Interviewer: The target is a PASTA domain-containing protein from Pseudonocardia, possibly just one domain of it, and the binder is a nanobody.

Target: MPRRRIALALLAVAGIAGCASSGPTWTMPDVVGQNLQAAQDAVQQPTGFEVRVTTRDLSGADRTQVEDVEWRVCTQTPEPGAEITRESMVDLGVVRQAEDC

Starting design: EVQLVESGGGLVQPGGSLRLSCAASGGIFSTAVMGWFRQAPGKEREFVAAIKVSRSLPAYADSVKGRFTISADNSKNTAYLQMNSLKPEDTAVYYCAKKDDNSEFDWGQGTLVTVSS

Computed backbone of the complex, before any changes:
């Protein structure tokens, strides 16, 4: 018995209106190697504090960063030069100043 | 619930000064970011100034740098915007705003500033 499959699917791709984030955009600075206070200031002060910054203890011990100057940035997301907006979540991976990354 | 009460708006001549106040209640003031935004008729709300209260660290829009000064008084849970050398283009409703880290801003009701001859 012959199986006839006639599938002519003309998919008209409707133009997708981009999801525009409203408001200003900024450029992510390079903050690796800075102390955590300087790094947060470099992200937040030019952005009017609209961009959120989270931190993560890279040792895995989940230590709280009470004195930001005692911590050093080892990783950043997003990378330097990336576009950030008020919807962005900036993540800084940190260790204490004397610790290796 | 955060509540923000702006005061100090009014009519002023070009070159004049005004001081806006924003009394905050609810949440923690000492670790907050306090801000001022403004909206002129027919325009989008724009950033004016903000301060990270814990470190007295300010930020300003380029259009107001050197003319406006933001400050905060922890003992009164109040932020201030000193506006000097006012221009007609500073005419707007000024909104106080407050946020904690990782939150969105809470907003006041606004106070009108009119700069006109």
């Amino acid at each position: 018995m012959p199986r006839r499959r006639i599938a002519l699917a003309l998919l008209a791709v409707a133009g997708i209106a981009g999801c525009a984030s409203s408001g200003p955009t900024w450029t992510m600075p390079d903050v690796v190697g800075q102390n955590l206070q300087a790094a947060q200031d470099a992200v937040q002060q030019p952005t009017g504090f609209e961009v959120r910054v989270t931190t993560r203890d890279l040792s895995g011990a989940d230590r709280t960063q009470v004195e930001d100057v005692e911590w050093r940035v080892c990783t950043q997301t997003p990378e330097p030069g990336a576009e950030i907006t008020r919807e962005s979540m900036v993540d800084l991976g940190v260790v204490r100043q004397a610790e290796d990354c | 619930e955060v509540q923000l009460v702006e005061s100090g708006g009014g009519l002023v001549q070009p070159g004049g000064s005004l001081r806006l106040s924003c009394a905050a209640s609810g949440g923690i003031f000492s670790t907050a970011v306090m801000g001022w935004f403004r909206q002129a008729p027919g325009k989008e709300r724009e950033f004016v100034a903000a301060i990270k209260v814990s470190r007295s660290l300010p930020a300003y829009a380029d259009s107001v740098k050197g003319r406006f000064t933001i400050s905060a008084d922890n003992s009164k849970n109040t932020a201030y915007l000193q506006m000097n050398s006012l221009k007609p283009e500073d005419t707007a409703v000024y909104y106080c705003a407050k946020k904690d880290d990782n939150s969105e801003f809470d907003w006041g009701q606004g106070t009108l500033v009119t700069v006109s001859s």

With residues numbered sequentially along each chain, not by an antibody scheme, how does this design sit?

Designer: Every structure and binding effect I describe is computed, not measured. The binder gathers around F49, in a target loop, touching it with V33 from CDR1 and A50, K52, L57 and A59 from CDR2. CDR2 also lies along a target helix containing Q37, D41 and Q45. The binder's F37 and F105 rest against the target's E50, and its F47 against the target's G48. This design is our initial reference, the best so far, on which each trial builds.

Interviewer: So if I introduce K to R at position 99 of the binder, does binding go down?

Designer: No, it is predicted to hold steady. In CDR3, K99 hydrogen bonds to the backbone of the target's F49, and arginine keeps that bond. Both are long, positively charged donors, which probably makes them interchangeable here. The reference keeps lysine.

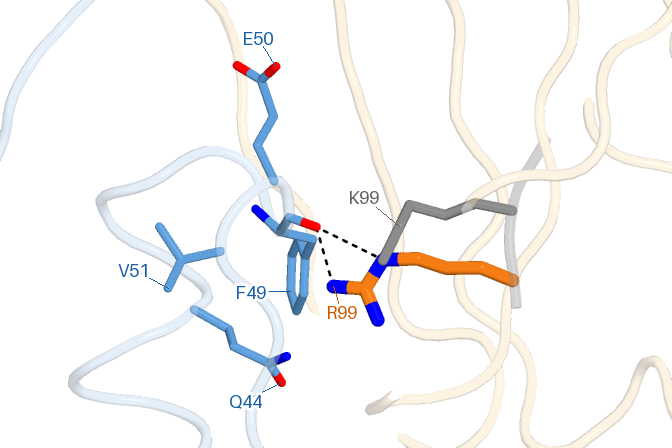
K to R at position 99 near the target's Q44, F49, E50 and V51, with the old side chain gray, the new one orange and target residues blue. These views use one predicted model apiece and draw its polar contacts as dashes; the text follows the consensus of the predictions, so the two can differ.

Interviewer: Verdict on K to M at position 52 together with L to D at position 57?

Designer: Strongly detrimental, by prediction. Both CDR2 residues touch the target's F49 in the reference, and L57 also meets D41 and Q45. The variant has no reliable binding pose. Aspartate would put a negative charge near the target's D41, a plausible problem, but the two substitutions can't be separated.

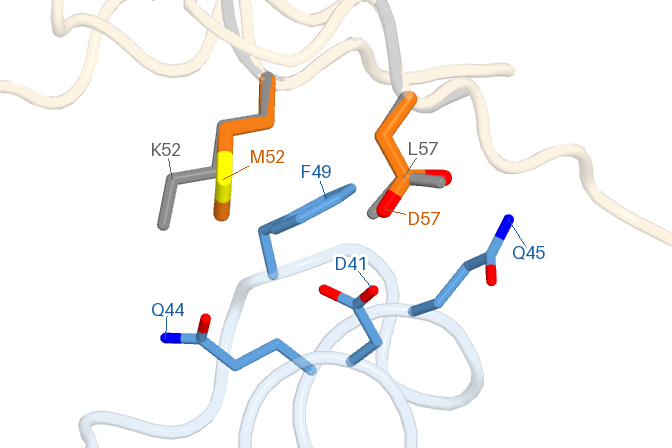
K to M at position 52 and L to D at position 57, overlaid on the reference pose, with target D41, Q44, Q45 and F49.

Interviewer: Should L to S at position 57 be avoided?

Designer: Yes, predicted binding drops. Leucine spans the target's helix and F49, whereas with serine the model can't place the binder with confidence. A small polar side chain presumably leaves that surface poorly covered.

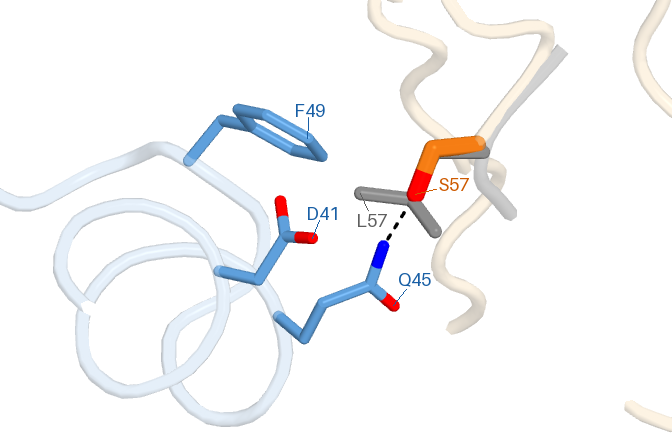
L to S at position 57, with target D41, Q45 and F49.

Interviewer: If I introduce A to P at position 59 and S to N at position 103, does binding go down?

Designer: Yes, it is expected to drop sharply. A59 lies against the target's Q45 and F49, while S103 in CDR3 only grazes its R52. No dependable pose remains. Proline might distort the CDR2 backbone, though asparagine could share the blame.

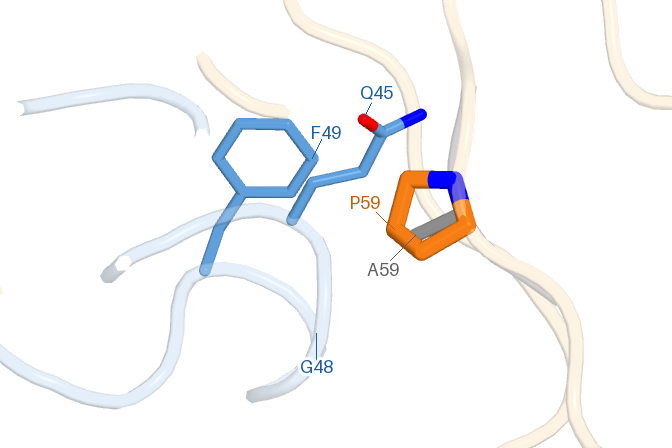
A to P at position 59, overlaid on the reference pose, with target Q45, G48 and F49.

Interviewer: Verdict on R to M at position 55?

Designer: Very detrimental in the predictions. R55 in CDR2 leans on the target's Q37 and forms a salt bridge with D41. Methionine is long but uncharged, and the pose becomes uncertain. I infer that the charge pair helps anchor CDR2 to the helix.

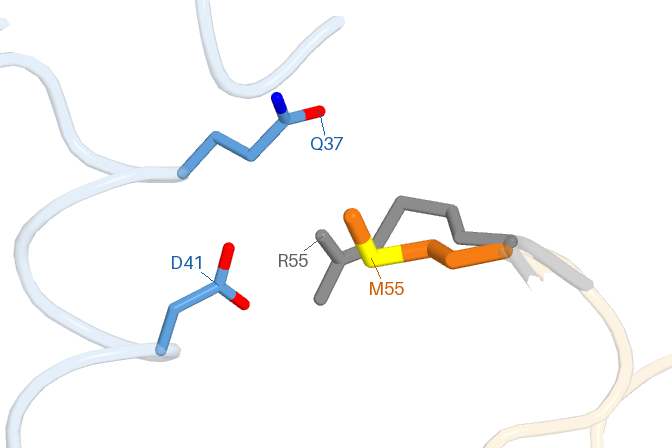
R to M at position 55, overlaid on the reference pose, with target Q37 and D41.

Interviewer: Should I to A at position 28 be avoided?

Designer: Not necessarily; it's predicted to be neutral. Neither side chain at this CDR1 position makes lasting contact with the target, so trimming it apparently costs the interface nothing. The reference stays as it is.

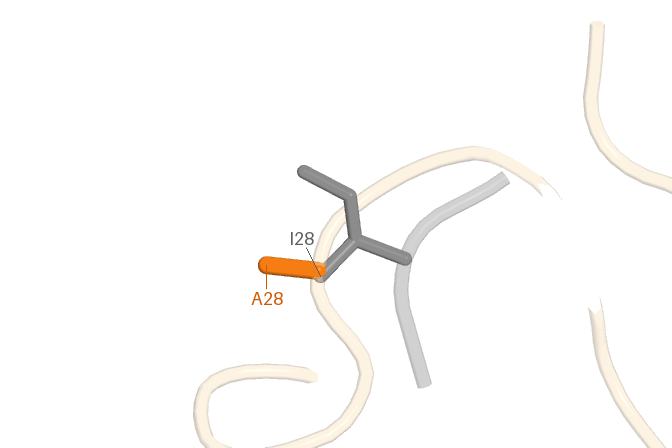
I to A at position 28, with no target residue close enough to draw.

Interviewer: And if I introduce A to S at position 32, does binding go down?

Designer: No, computed binding stays about level. This CDR1 alanine has no consistent contact with the target, and serine's added hydroxyl finds no partner there either. It isn't carried forward.

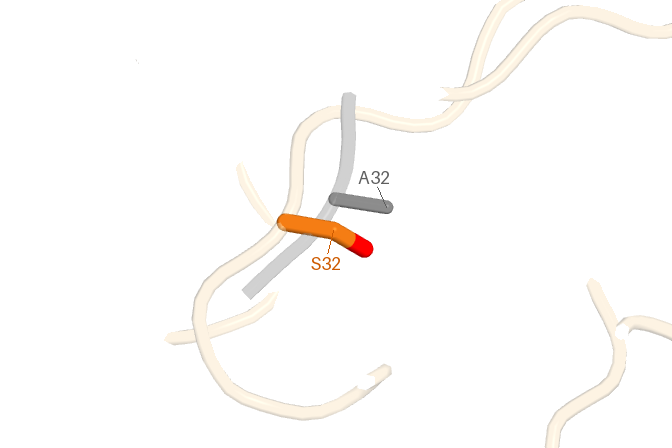
A to S at position 32, with no target residue within drawing range.

Interviewer: Verdict on A to S at position 50 plus L to I at position 57?

Designer: Predicted to be highly detrimental. Both original residues help enclose the target's F49, and the variant lacks a trustworthy pose. Serine brings a polar group toward an aromatic ring, and isoleucine branches closer to the backbone than leucine. Either could spoil a snug fit.

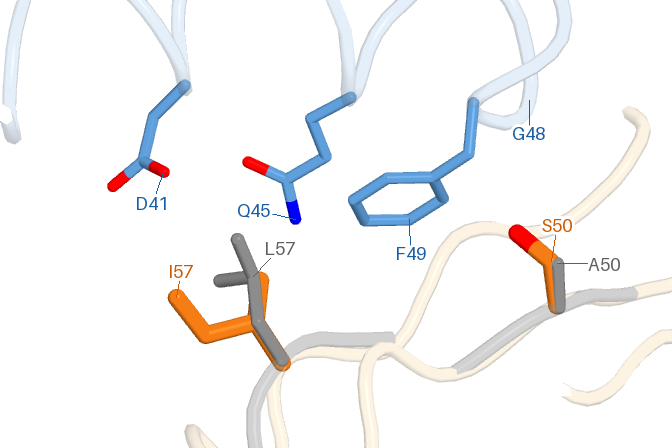
A to S at position 50 and L to I at position 57, overlaid on the reference pose, with target D41, Q45, G48 and F49.

Interviewer: Should R to K at position 55 with L to I at position 57 be avoided?

Designer: Yes, modelled binding falls steeply. In the reference, both residues meet the target's D41; in the variant, no placement is convincing. Lysine keeps the charge but loses arginine's reach and forked tip, while isoleucine stays hydrophobic but changes shape. Conservative-looking substitutions can evidently be costly, though I can't say which matters here.

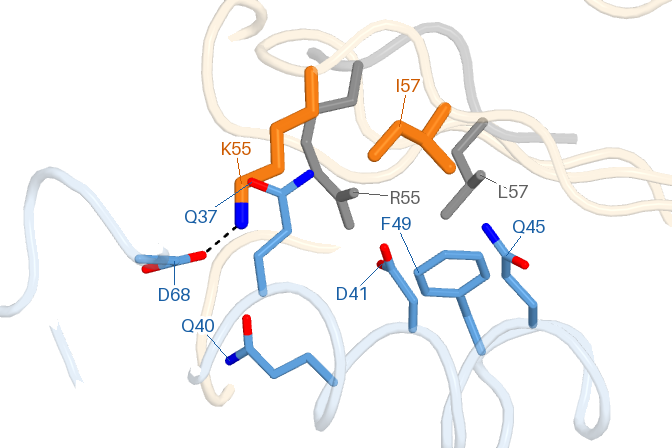
R to K at position 55 and L to I at position 57, with target residues including Q37, D41, Q45 and F49.

Interviewer: If I introduce K to L at position 52, does binding go down?

Designer: No, the prediction is about unchanged. The pose shifts, but leucine touches the target's F49 as lysine does. That suggests lysine's hydrocarbon stem supplies this contact, with the charge dispensable in this design. The reference retains K52.

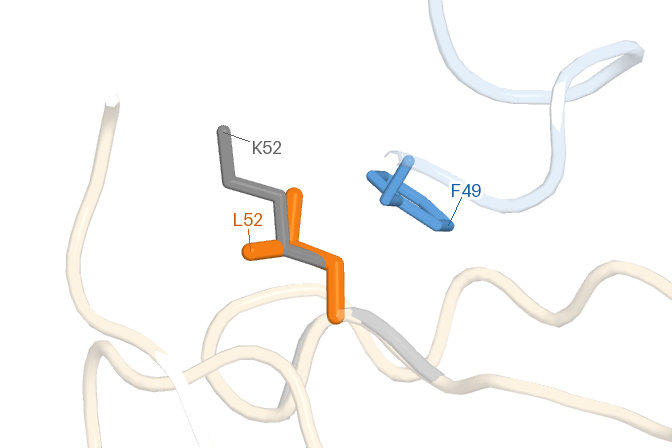
K to L at position 52 beside target F49, with the old binder overlaid on the new pose.

Interviewer: Verdict on V to A at position 33?

Designer: Severely detrimental, as modelled. Valine presses against the target's F49, and with alanine the binder has no well-defined position. Removing two methyl groups probably leaves a gap beside the ring.

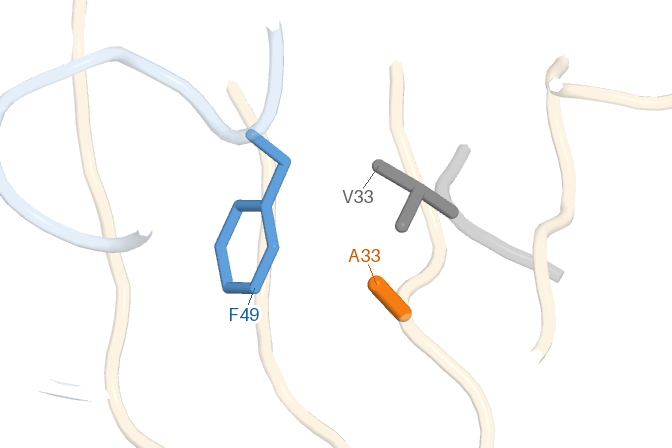
V to A at position 33, with target F49.

Interviewer: Should A to L at position 59 be avoided?

Designer: Yes, predicted binding drops a long way. Alanine tucks against the target's Q45 and F49, and leucine yields no credible pose. The likely reason is crowding, since extra hydrophobic bulk only helps where there is room.

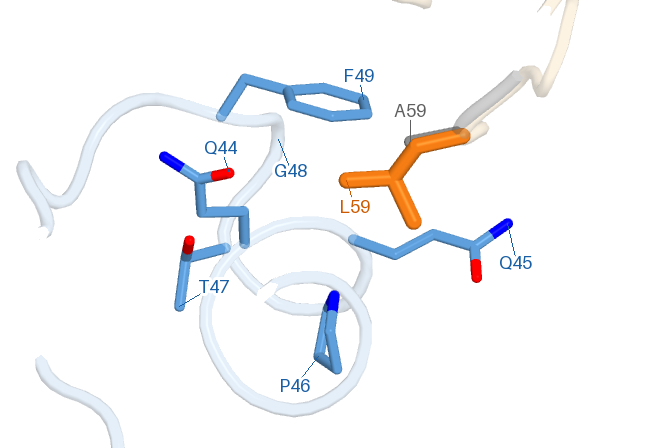
A to L at position 59, overlaid on the reference pose, with the target stretch from Q44 to F49.

Interviewer: So if I introduce P to K at position 58 and E to L at position 104, does binding go down?

Designer: No, it is predicted to go up. Position 58 in CDR2 hydrogen bonds to the target's Q45 through its backbone, and that survives the substitution. In CDR3, E104 has no stable contact, whereas leucine settles against R52 on a target strand. Arginine's long stem can suit a hydrophobic neighbor, which may explain the gain, but neither substitution appears alone. Both enter the new reference.

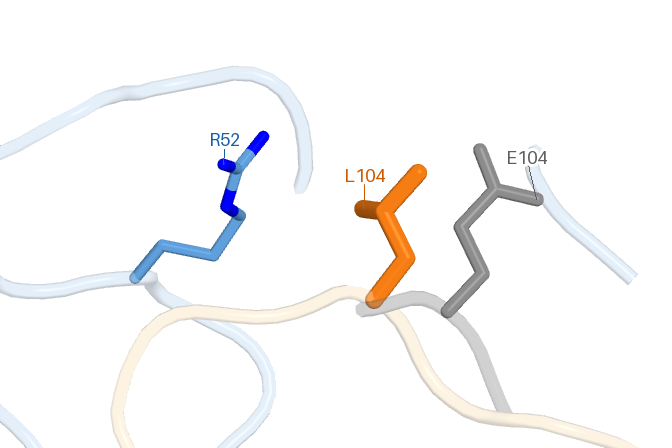
E to L at position 104, with target R52.

Interviewer: Verdict on K to Y at position 52 along with R to K at position 55?

Designer: Heavily detrimental, the predictions say. The reference has K52 on the target's F49 and R55 paired with D41, but the variant's pose is unresolved. Tyrosine may be too bulky. Lysine at 55 now features in two poor variants, which casts suspicion on it without isolating it.

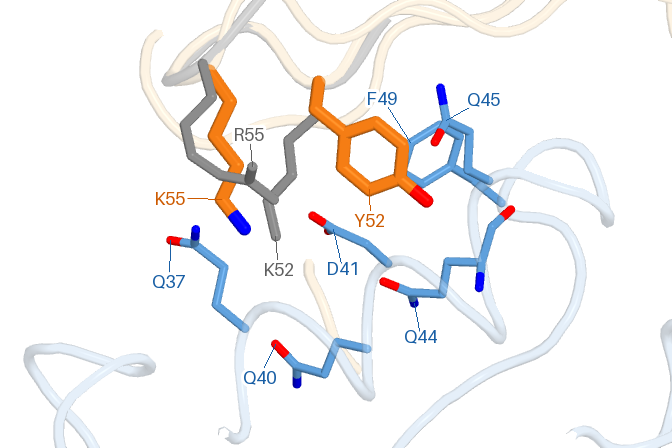
K to Y at position 52 and R to K at position 55, overlaid on the reference pose, with target residues including Q37, D41 and F49.

Interviewer: Should L to P at position 57 be avoided?

Designer: Yes, expected binding falls sharply. Leucine's contacts with the target's D41, Q45 and F49 give way to an uncertain pose. Like serine, proline lacks leucine's reach, and it may also strain the CDR2 backbone.

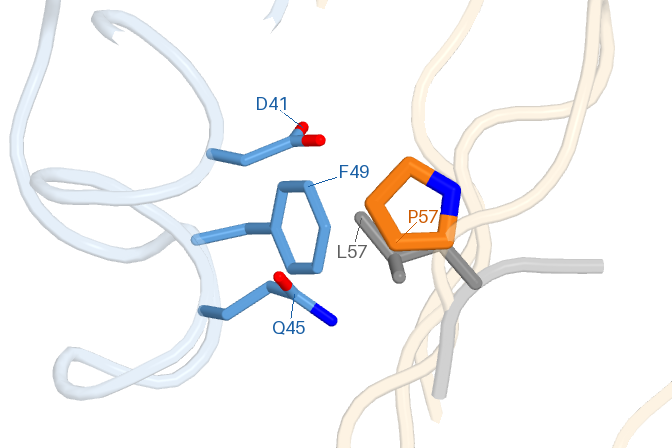
L to P at position 57, with target D41, Q45 and F49.

Interviewer: If I introduce V to I at position 33, does binding go down?

Designer: No, it rises in the predictions. Isoleucine still touches the target's F49, with one more carbon. Elsewhere, the binder's K52 and D101 gain hydrogen bonds to the target's Q44, and its N102 comes against the target's T54. Given the alanine result, I infer that fuller packing here seats the binder better. This becomes the reference.

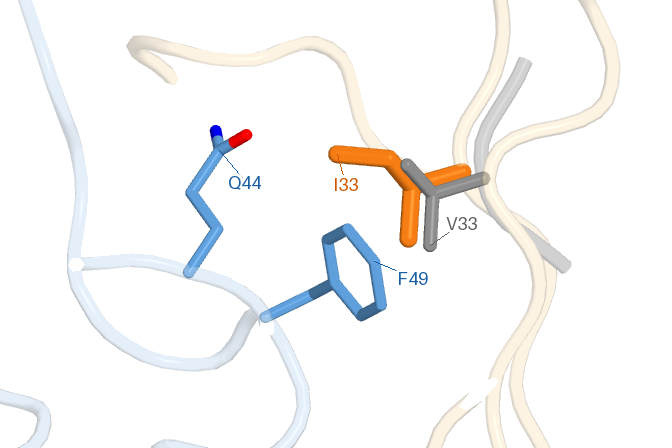
V to I at position 33, with target Q44 and F49.

Interviewer: Verdict on S to T at position 103?

Designer: Beneficial, by prediction, so it joins the reference. Threonine only brushes the target's R52, just as serine does, so the contacts don't explain the gain.

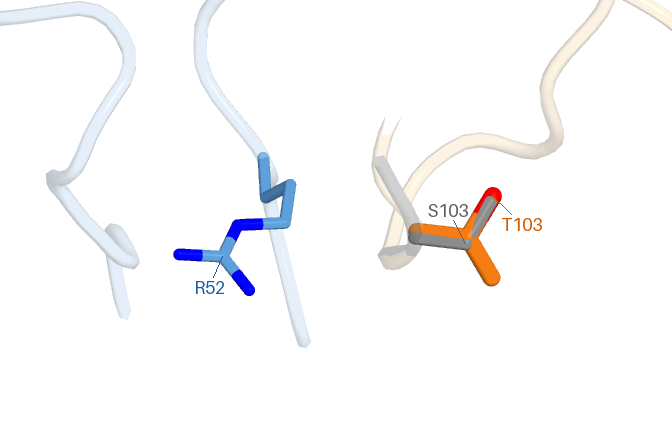
S to T at position 103, with target R52.

Interviewer: Which design comes out best overall?

Designer: That last one, carrying I33, K58, T103 and L104. It is predicted to bind far better than the start, with a confidently modelled interface.

Final design: EVQLVESGGGLVQPGGSLRLSCAASGGIFSTAIMGWFRQAPGKEREFVAAIKVSRSLKAYADSVKGRFTISADNSKNTAYLQMNSLKPEDTAVYYCAKKDDNTLFDWGQGTLVTVSS

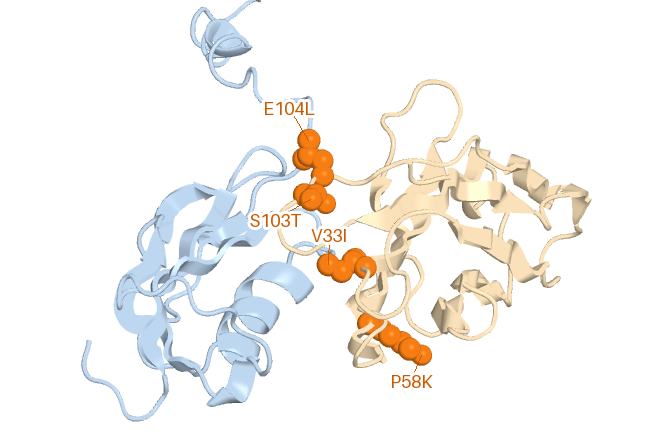
The final complex, with the target pale blue, the binder pale orange and side chains that differ from the start as orange spheres.

Interviewer: What does this target want from a binder?

Designer: The predictions favor a close, largely hydrophobic fit around the target's F49: isoleucine at binder position 33, leucine at 57 and a small alanine at 59. A50 is worth keeping, though it is never changed alone. The binder's F37, F47 and F105 flank that site, with no alternatives tested.

Along the target's helix, they favor arginine at binder position 55 to pair with D41, and a backbone hydrogen bond from position 58 to Q45. In the best design, the binder's K52 and D101 also bond to the target's Q44. Position 99 can be lysine or arginine.

On the target's strand, the favored CDR3 lays L104 against R52 and N102 against T54, bonds backbone to backbone between D101 and V53, and has threonine at 103.

The predictions argue against shrinking binder positions 33 or 57, enlarging 59, or removing the charge at 55. Proline at 57 is disfavored too, and even similar replacements at 55 and 57 deserve caution.